The target was a head decoration protein from Gammaproteobacteria, possibly a single domain of the full protein.

Target sequence: MSVKLETRRVGDFVLSEANGSLSRDDIVIDTGVLVPGTVLAKLTATGKYVQLAAAPADPVTGSHVPVAILYGHADATAGDVPAVAYTRLTEVRADMLVWPEGYDEAEQTAALLALAGSHIVAR

Its binding site combined an alanine-rich helix with neighbouring loops. The starting design was a helical minibinder of 94 residues.

Starting sequence: GHHHHRELTEEERELIERLAERYAEENEEIFEILAEIEDEEFVRKVLRVLAMNFLYPLGQHLGDPDLALNEEAIDIVIEIMTRHRRRMRRRLQQ

Backbone model:
């Protein structure tokens, strides 16, 4: 018997993007097993990306600042991996974004407002 | 606590104020959106997150990466953003 689990499909969260690869950057995911639609932060020290943290680290690393949305699946359990993210000029479905555990509506609103500064707009 | 709660210099306060004013002026649409939200506690929480996001790159520039955790700095930025939101709310009531 196979168990059919809800899985995130690449591109399901995207409503529109700019022509070609204008909305996408090649990135490196530092850690974790991440799915399409995961909101990402960038570690300032390494330039690598992680899932957005619910609160700033102490000392801060940049992990609390939303900057991108993961395009596809990434499994970095055995070390960092290349990936693709939307970093600009993208319209996304708000209800398909993946937030940190415990992220409330106000925190999500703030993150979406910040992402809108790079013209990543949630609907 | 015994870390990250240093007093800001007057020069740092003035810089934070000036840059937060510029940020708010350049991002008026944020405050237009927030001006339509009636729940003041919800808005204050949103502004706190925005303030910490704003202070992160500033802290990196100043050689104090933990500025985004400094409550005095956060409060300064929230106050400036709150004034901009109030200005937008007054416009909506006209």
């Amino acid at each position: 018997m196979s168990v059919k689990l809800e899985t995130r499909r690449v591109g399901d969260f995207v409503l529109s993007e700019a022509n070609g690869s204008l909305s996408r950057d090649d990135i490196v995911i530092d850690t974790g097993v991440l799915v399409p639609g995961t909101v990402l932060a960038k570690l300032t020290a390494t330039g690598k990306y992680v899932q957005l943290a619910a609160a700033p680290a102490d000392p801060v690393t940049g992990s609390h600042v939303p900057v991108a949305i993961l395009y596809g699946h990434a499994d970095a359990t055995a070390g960092d991996v290349p990936a693709v993210a939307y970093t600009r000029l993208t319209e996304v479905r708000a209800d398909m974004l993946v937030w940190p555990e415990g992220y409330d509506e106000a925190e999500q609103t703030a993150a979406l407002l910040a992402l809108a500064g790079s013209h990543i707009v949630a609907r | 606590g015994h870390h990250h709660h240093r007093e800001l210099t007057e020069e740092e306060r003035e810089l934070i104020e000036r840059l937060a004013e510029r940020y708010a002026e350049e991002n008026e649409e944020i405050f237009e959106i927030l001006a339509e939200i009636e729940d003041e506690e919800f808005v204050r929480k949103v502004l706190r997150v925005l303030a910490m996001n704003f202070l992160y790159p500033l802290g990196q520039h100043l050689g104090d990466p933990d500025l985004a955790l400094n409550e005095e700095a956060i409060d300064i930025v929230i106050e400036i953003m709150t004034r901009h939101r109030r200005r937008m709310r007054r416009r909506l009531q006209q």

All structures and binding outcomes described here came from computational prediction, with no experimental measurement.

At the start, I30, I33 and L34 in binder helix 2 gathered around target L113. Helix 3 laid F42, V46, V49 and L50 along the same target helix, while its K45 formed a salt bridge with target D104. Binder M52, Y56, D66 and L69 met the loops, mainly between target P56 and V65. Each step made replacements in the running best, initially this design, and was compared with it.

Step 1 combined H3→D and L50→M, and predicted affinity decreased sharply. Position 3, in the binder's N-terminal loop, had no lasting contact in either form. In helix 3, L50 had touched target A110 and L113, but methionine kept only A110, and binder F42 lost target T109. Branched leucine may have filled this space better, although the replacements were not tested separately.

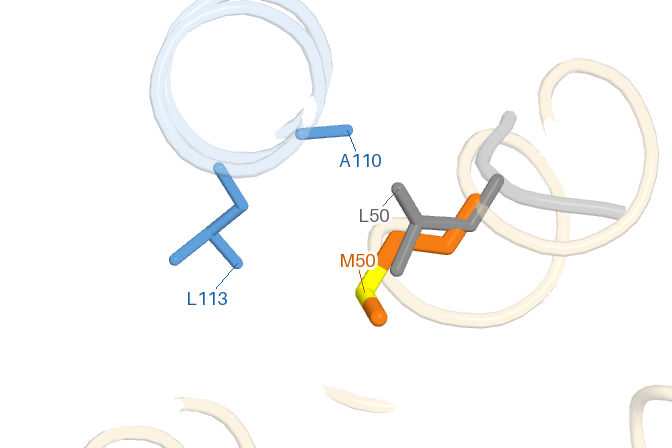
L50→M near target A110 and L113, with the old side chain in gray, the new one in orange and target residues in blue. Dashes in these pictures mark polar contacts in a single prediction; the discussion ignores those that don't recur across predictions.

Step 2, M52→Q in helix 3 with A68→L in helix 4, was predicted to weaken binding greatly. Polar glutamine gave up methionine's contact with target P56. Leucine reached target P56, V60 and H64, where alanine had only grazed H64, but binder Y56 and D66 lost hydrogen bonds to the backbone of target T61 and V60, respectively. The added bulk may have displaced its neighbours.

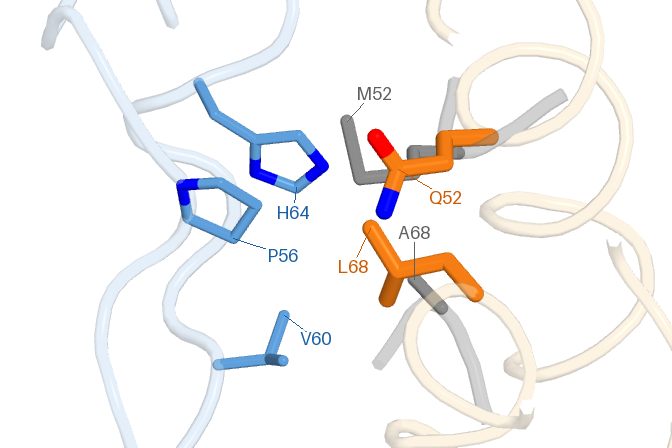
A68→L and M52→Q with target P56, V60 and H64.

In step 3, Y56→G and P57→K in helix 3 brought a large increase in predicted affinity. Tyrosine had hydrogen-bonded to target T44 and the backbone of T61 and G62, and had lain against V60, H64 and V65, whereas glycine merely brushed H64. Lysine reached target V65, where proline had made no stable contact. Binder M52 gained a backbone hydrogen bond to target H64, binder Q60 met target T44, and binder D66 no longer sat close to the like charge of target D58. Removing a bulky ring and a helix-distorting proline plausibly let the helix settle differently. The pair became the running best.

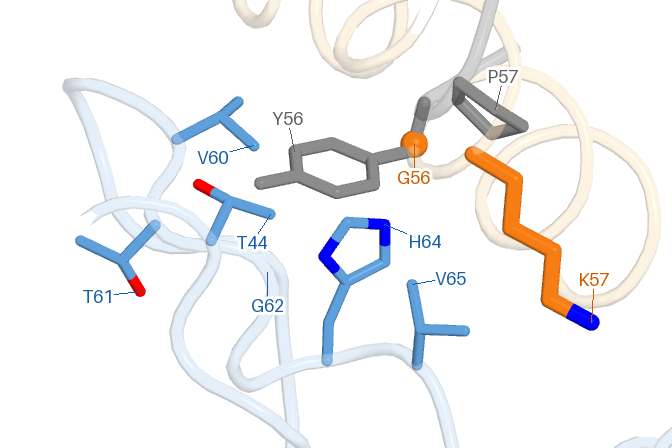
Y56→G and P57→K among target T44, V60, T61, G62, H64 and V65.

Step 4 paired V46→T with L69→W, and predicted affinity fell steeply. V46 in helix 3 had rested against target A106, T109 and A110, and L69 in helix 4 against P56, D58 and V60. The variant could not be placed reliably on the target. A hydroxyl in a largely nonpolar contact or an oversized ring could each have been responsible.

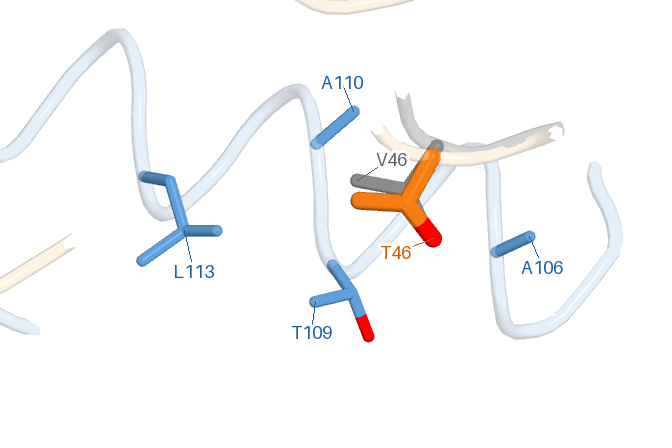
V46→T beside target A106, T109, A110 and L113.

Step 5, H84→M in helix 5, was predicted to weaken binding. Neither side chain touched the target consistently, so the contacts did not explain the loss.

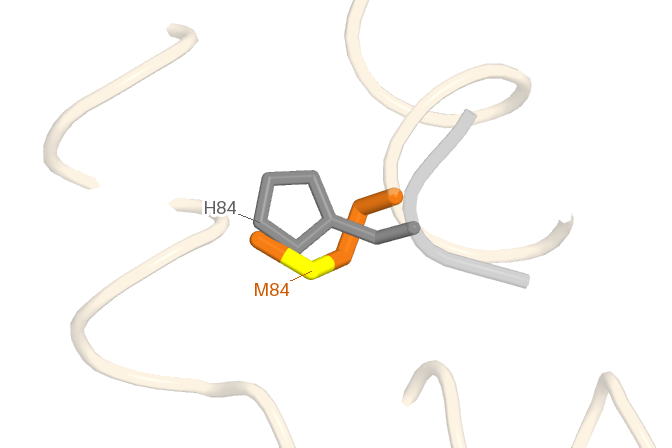
H84→M, with no target residue close enough to draw.

With E29→F in step 6, predicted affinity increased. Glutamate at this helix 2 position had found no steady partner, while phenylalanine lay against target A116 and G117. Such small residues leave a shallow surface that an aromatic ring can cover, which probably accounted for the gain. F29 joined the running best.

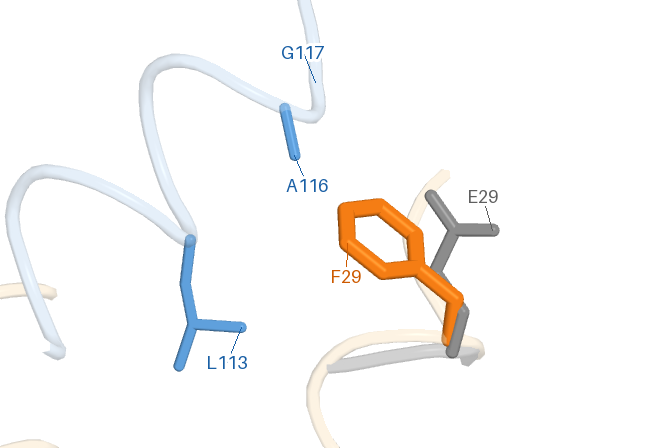
E29→F near target L113, A116 and G117.

Step 7, D66→N in helix 4, left predicted affinity essentially unchanged. Asparagine preserved the hydrogen bond to the backbone of target V60 and also touched P59, while binder P65 lost contact with V60. The negative charge appeared dispensable when a similarly sized polar group took over. The running best retained D66.

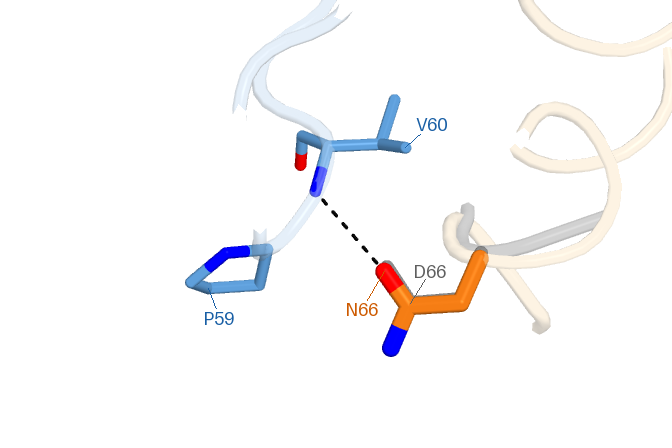
D66→N next to target P59 and V60.

In step 8, L50→V and G56→A, both in helix 3, were predicted to weaken binding substantially. The shorter valine kept target A110 but lost L113, and alanine, like glycine, only skimmed H64 and V65. Binder F42 lost target T109, K57 lost V65, and M52 lost its backbone hydrogen bond to H64. Too little reach at position 50, or an extra methyl at 56, may have unsettled the helix.

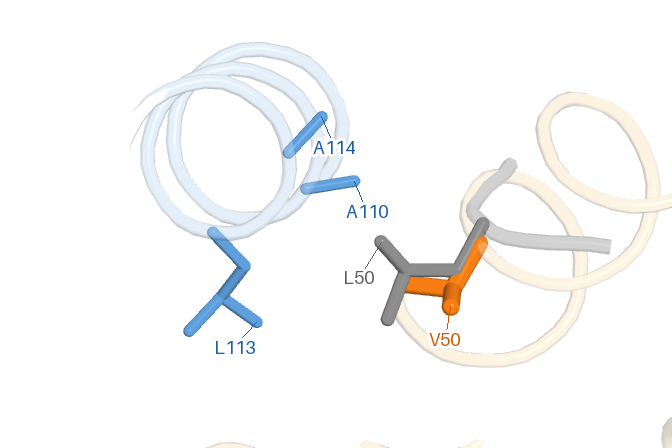
L50→V facing target A110, L113 and A114.

Step 9 introduced H4→I and I30→M, with little effect on predicted affinity. In the N-terminal loop, isoleucine could not make the hydrogen bond that histidine had formed with target D58, and binder P65 slipped away from target V60. In helix 2, methionine maintained the contact with target L113, suggesting room for another nonpolar shape. Neither replacement was kept.

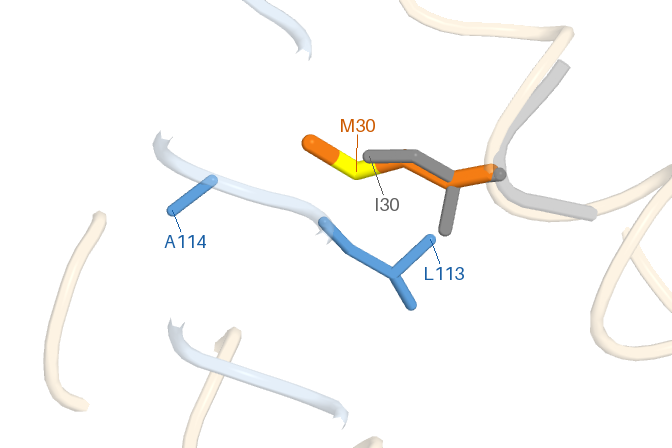
I30→M near target L113 and A114.

For step 10, K45→I in helix 3 with D66→F in helix 4, predicted affinity decreased markedly. Lysine had paired with target D104 while lying against A106 and E107, and aspartate had hydrogen-bonded to the backbone of target V60. No dependable binding position emerged for the variant. Neither new side chain could supply those polar interactions, a likely cause, though the share of each was unknown.

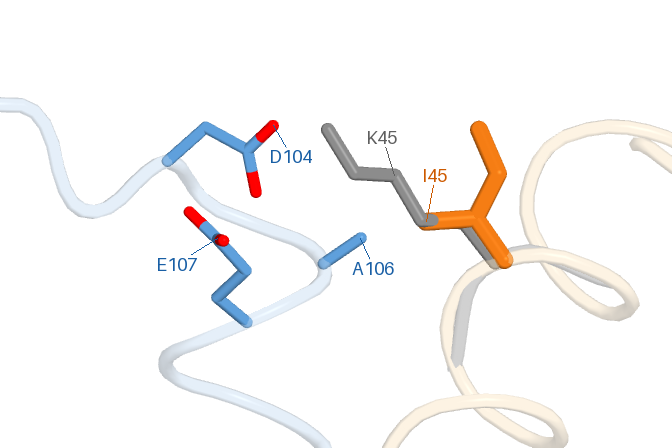
K45→I with target D104, A106 and E107, the variant overlaid on the earlier design's pose.

Step 11, Q60→E in helix 3, was predicted neither to strengthen nor to weaken binding appreciably. These side chains have nearly the same shape and both leaned on target T44, so the added charge seemed to matter little. Q60 stayed.

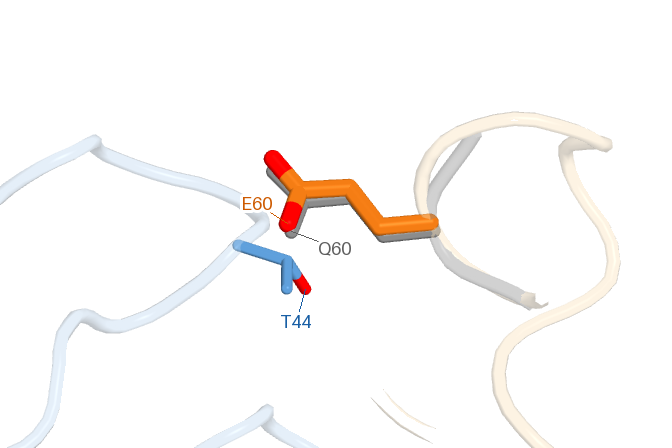
Q60→E beside target T44.

Predicted affinity also held level in step 12, with E17→R in helix 1. Neither residue engaged the target, consistent with a charge reversal being tolerated away from the interface. It was not carried forward.

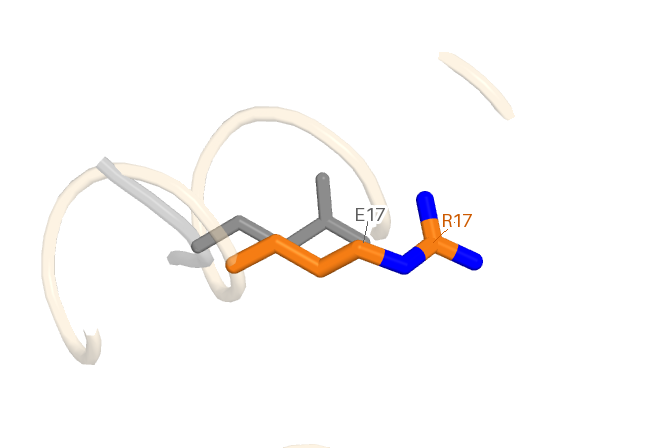
E17→R, with no target residue within drawing range.

Step 13 made L34→F and F42→Y, and predicted affinity dropped a long way. L34 in helix 2 had touched target L113, and F42 in helix 3 had covered E105, A106 and T109. The variant's placement was too uncertain to assign contacts. Both replacements added bulk, a ring in one case and a hydroxyl in the other, perhaps more than the fit allowed.

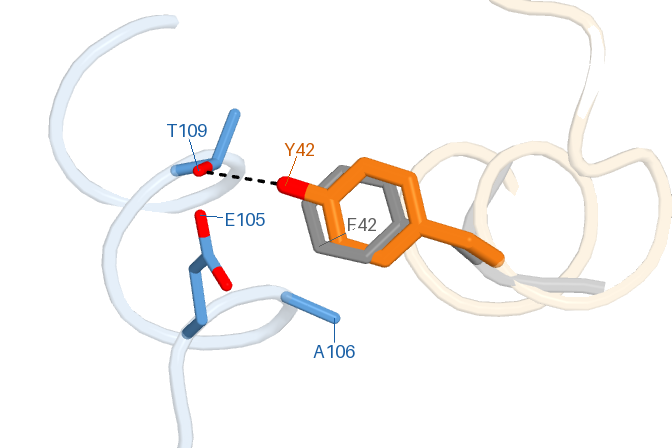
F42→Y near target E105, A106 and T109.

Step 14, F29→H in helix 2 with D66→E in helix 4, was predicted to weaken binding considerably. The smaller, more polar histidine lost target A116 and G117, in keeping with the value of phenylalanine seen in step 6. Glutamate still hydrogen-bonded to the backbone of target V60, but its extra length may also have disturbed the loop contacts. Binder H4 and M52 lost their hydrogen bonds to target D58 and H64, respectively, and binder L69 lost D58.

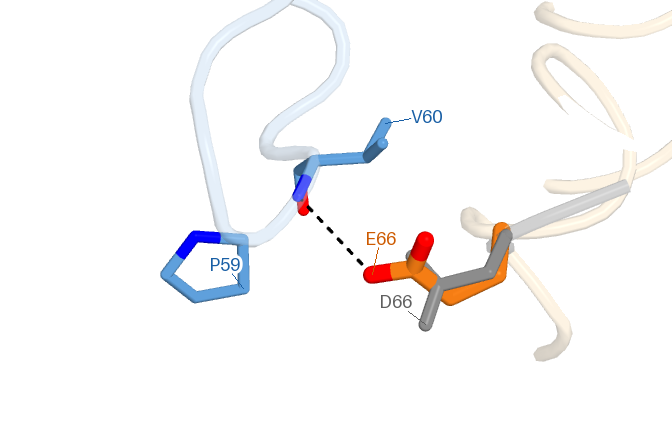
D66→E alongside target P59 and V60.

In step 15, L34→F with L69→I produced a large decrease in predicted affinity. Both positions kept their partners: target L113 for 34 in helix 2, and P56, D58 and V60 for 69 in helix 4. However, binder F29 lost target G117 and binder I33 lost L113. Since these losses lay in helix 2, crowding by F34 was a reasonable suspicion, though that replacement was never tested alone.

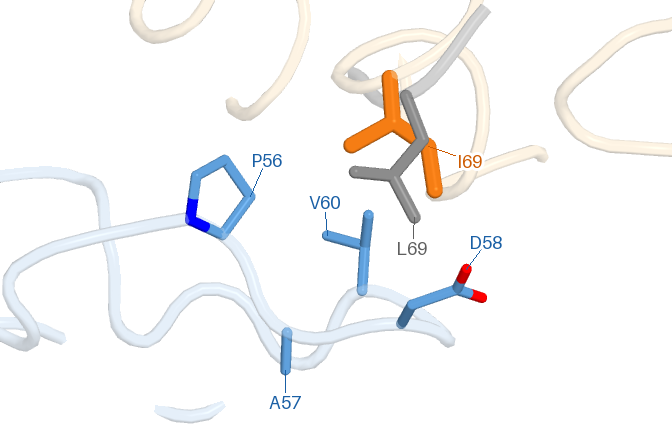
L69→I among target P56, A57, D58 and V60.

Step 16, Y23→S with N53→I, was predicted to strengthen binding. Position 23 in helix 1 had no regular target contact before or after. In helix 3, asparagine had only brushed target H64, V65, P66 and A114, whereas isoleucine nestled against P66 and A114. Binder H4 lost its hydrogen bond to target D58. A better nonpolar fit at 53 was a plausible explanation, but an indirect contribution from S23 could not be excluded. Both entered the running best.

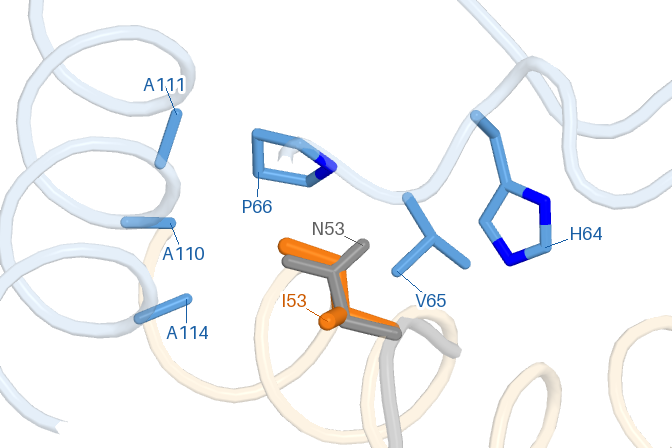
N53→I amid target H64, V65, P66, A110, A111 and A114.

With F42→D and L50→P in step 17, predicted affinity decreased severely. These helix 3 residues had covered target E105, A106, T109, A110 and L113, and the variant had no convincing bound arrangement. Aspartate would bring negative charge near target E105, and proline tends to break a helix, so either could have done the damage.

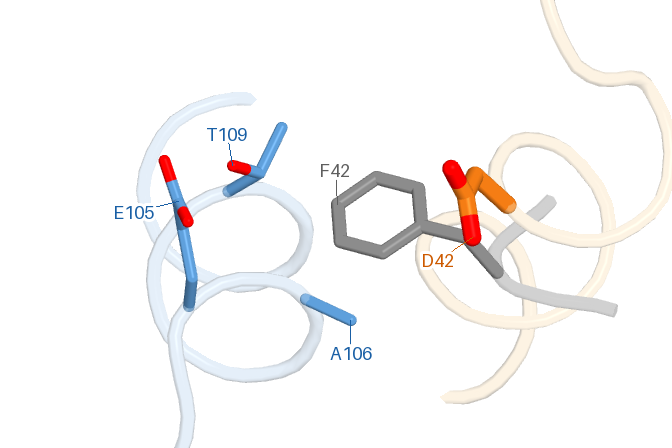
F42→D by target E105, A106 and T109.

Step 18, L69→V in helix 4, made no real difference to predicted affinity. Valine kept target P56 and V60 but lost D58, while binder A68 gained contact with V60. A smaller aliphatic residue apparently sufficed, which added to the suspicion about F34 in step 15. L69 was retained.

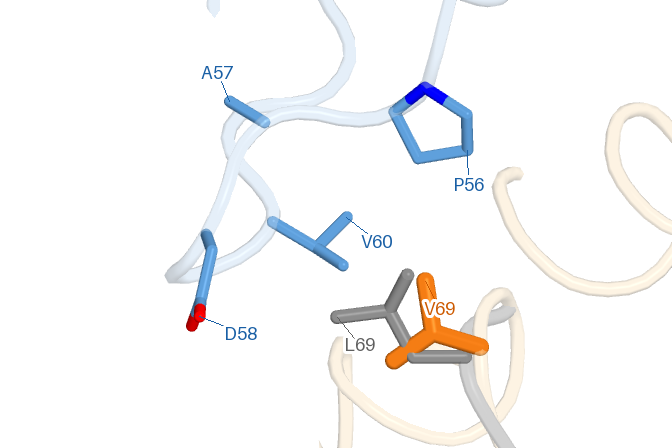
L69→V with target P56, A57, D58 and V60.

Step 19 combined I30→L and I33→V in helix 2, and predicted affinity remained about the same. Both positions still touched target L113, suggesting that modest changes of aliphatic shape were tolerated. The running best did not change.

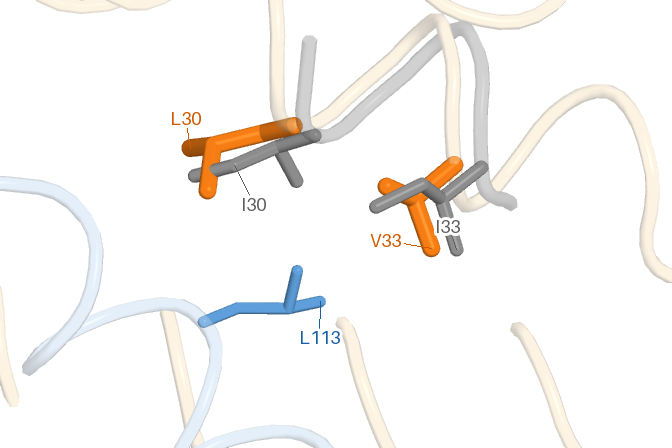
I30→L and I33→V around target L113.

The overall best design came from step 16 and carried Y23→S, E29→F, N53→I, Y56→G and P57→K. It was predicted to bind far more strongly than the starting design, with a confidently modelled interface.

Final sequence: GHHHHRELTEEERELIERLAERSAEENEFIFEILAEIEDEEFVRKVLRVLAMIFLGKLGQHLGDPDLALNEEAIDIVIEIMTRHRRRMRRRLQQ

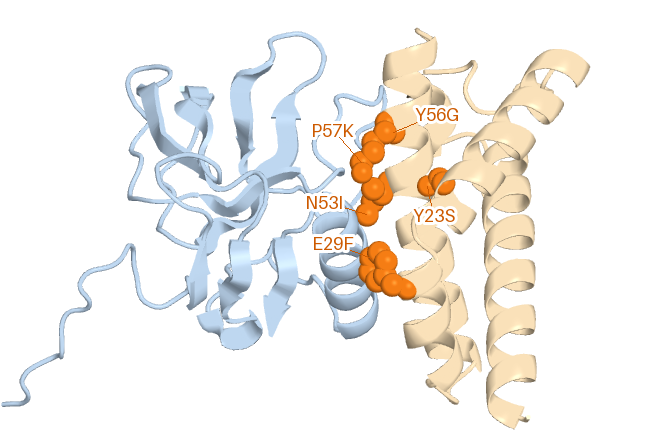
The final complex, with the target in pale blue, the binder in pale orange and side chains that differ from the start as orange spheres.

Along the target helix, the predictions favored a broad nonpolar surface. Binder F29 covered target A116 and G117, aliphatic residues at 30, 33 and 34 surrounded L113, and F42, V46, V49 and L50 followed the face from E105 to L113. Binder I53 bridged target P66 and A114, while K45 supplied a positive charge for target D104. At the loops, the favored arrangement had binder M52 against target P56, G56 together with K57 near target H64 and V65, and glutamine or glutamate at 60 beside target T44. It also had aspartate or asparagine at 66 for the backbone of target V60, and leucine or valine at 69.

The predictions disfavored variants with larger rings at binder positions 34, 66 or 69, more polar residues at 29, 42, 46 or 52, or the loss of K45, L50 or G56. These warnings came from paired replacements, so they applied most securely to the combinations tried. Overall, the modelled affinity was highest with close nonpolar packing, well-placed polar partners and little bulk at position 56.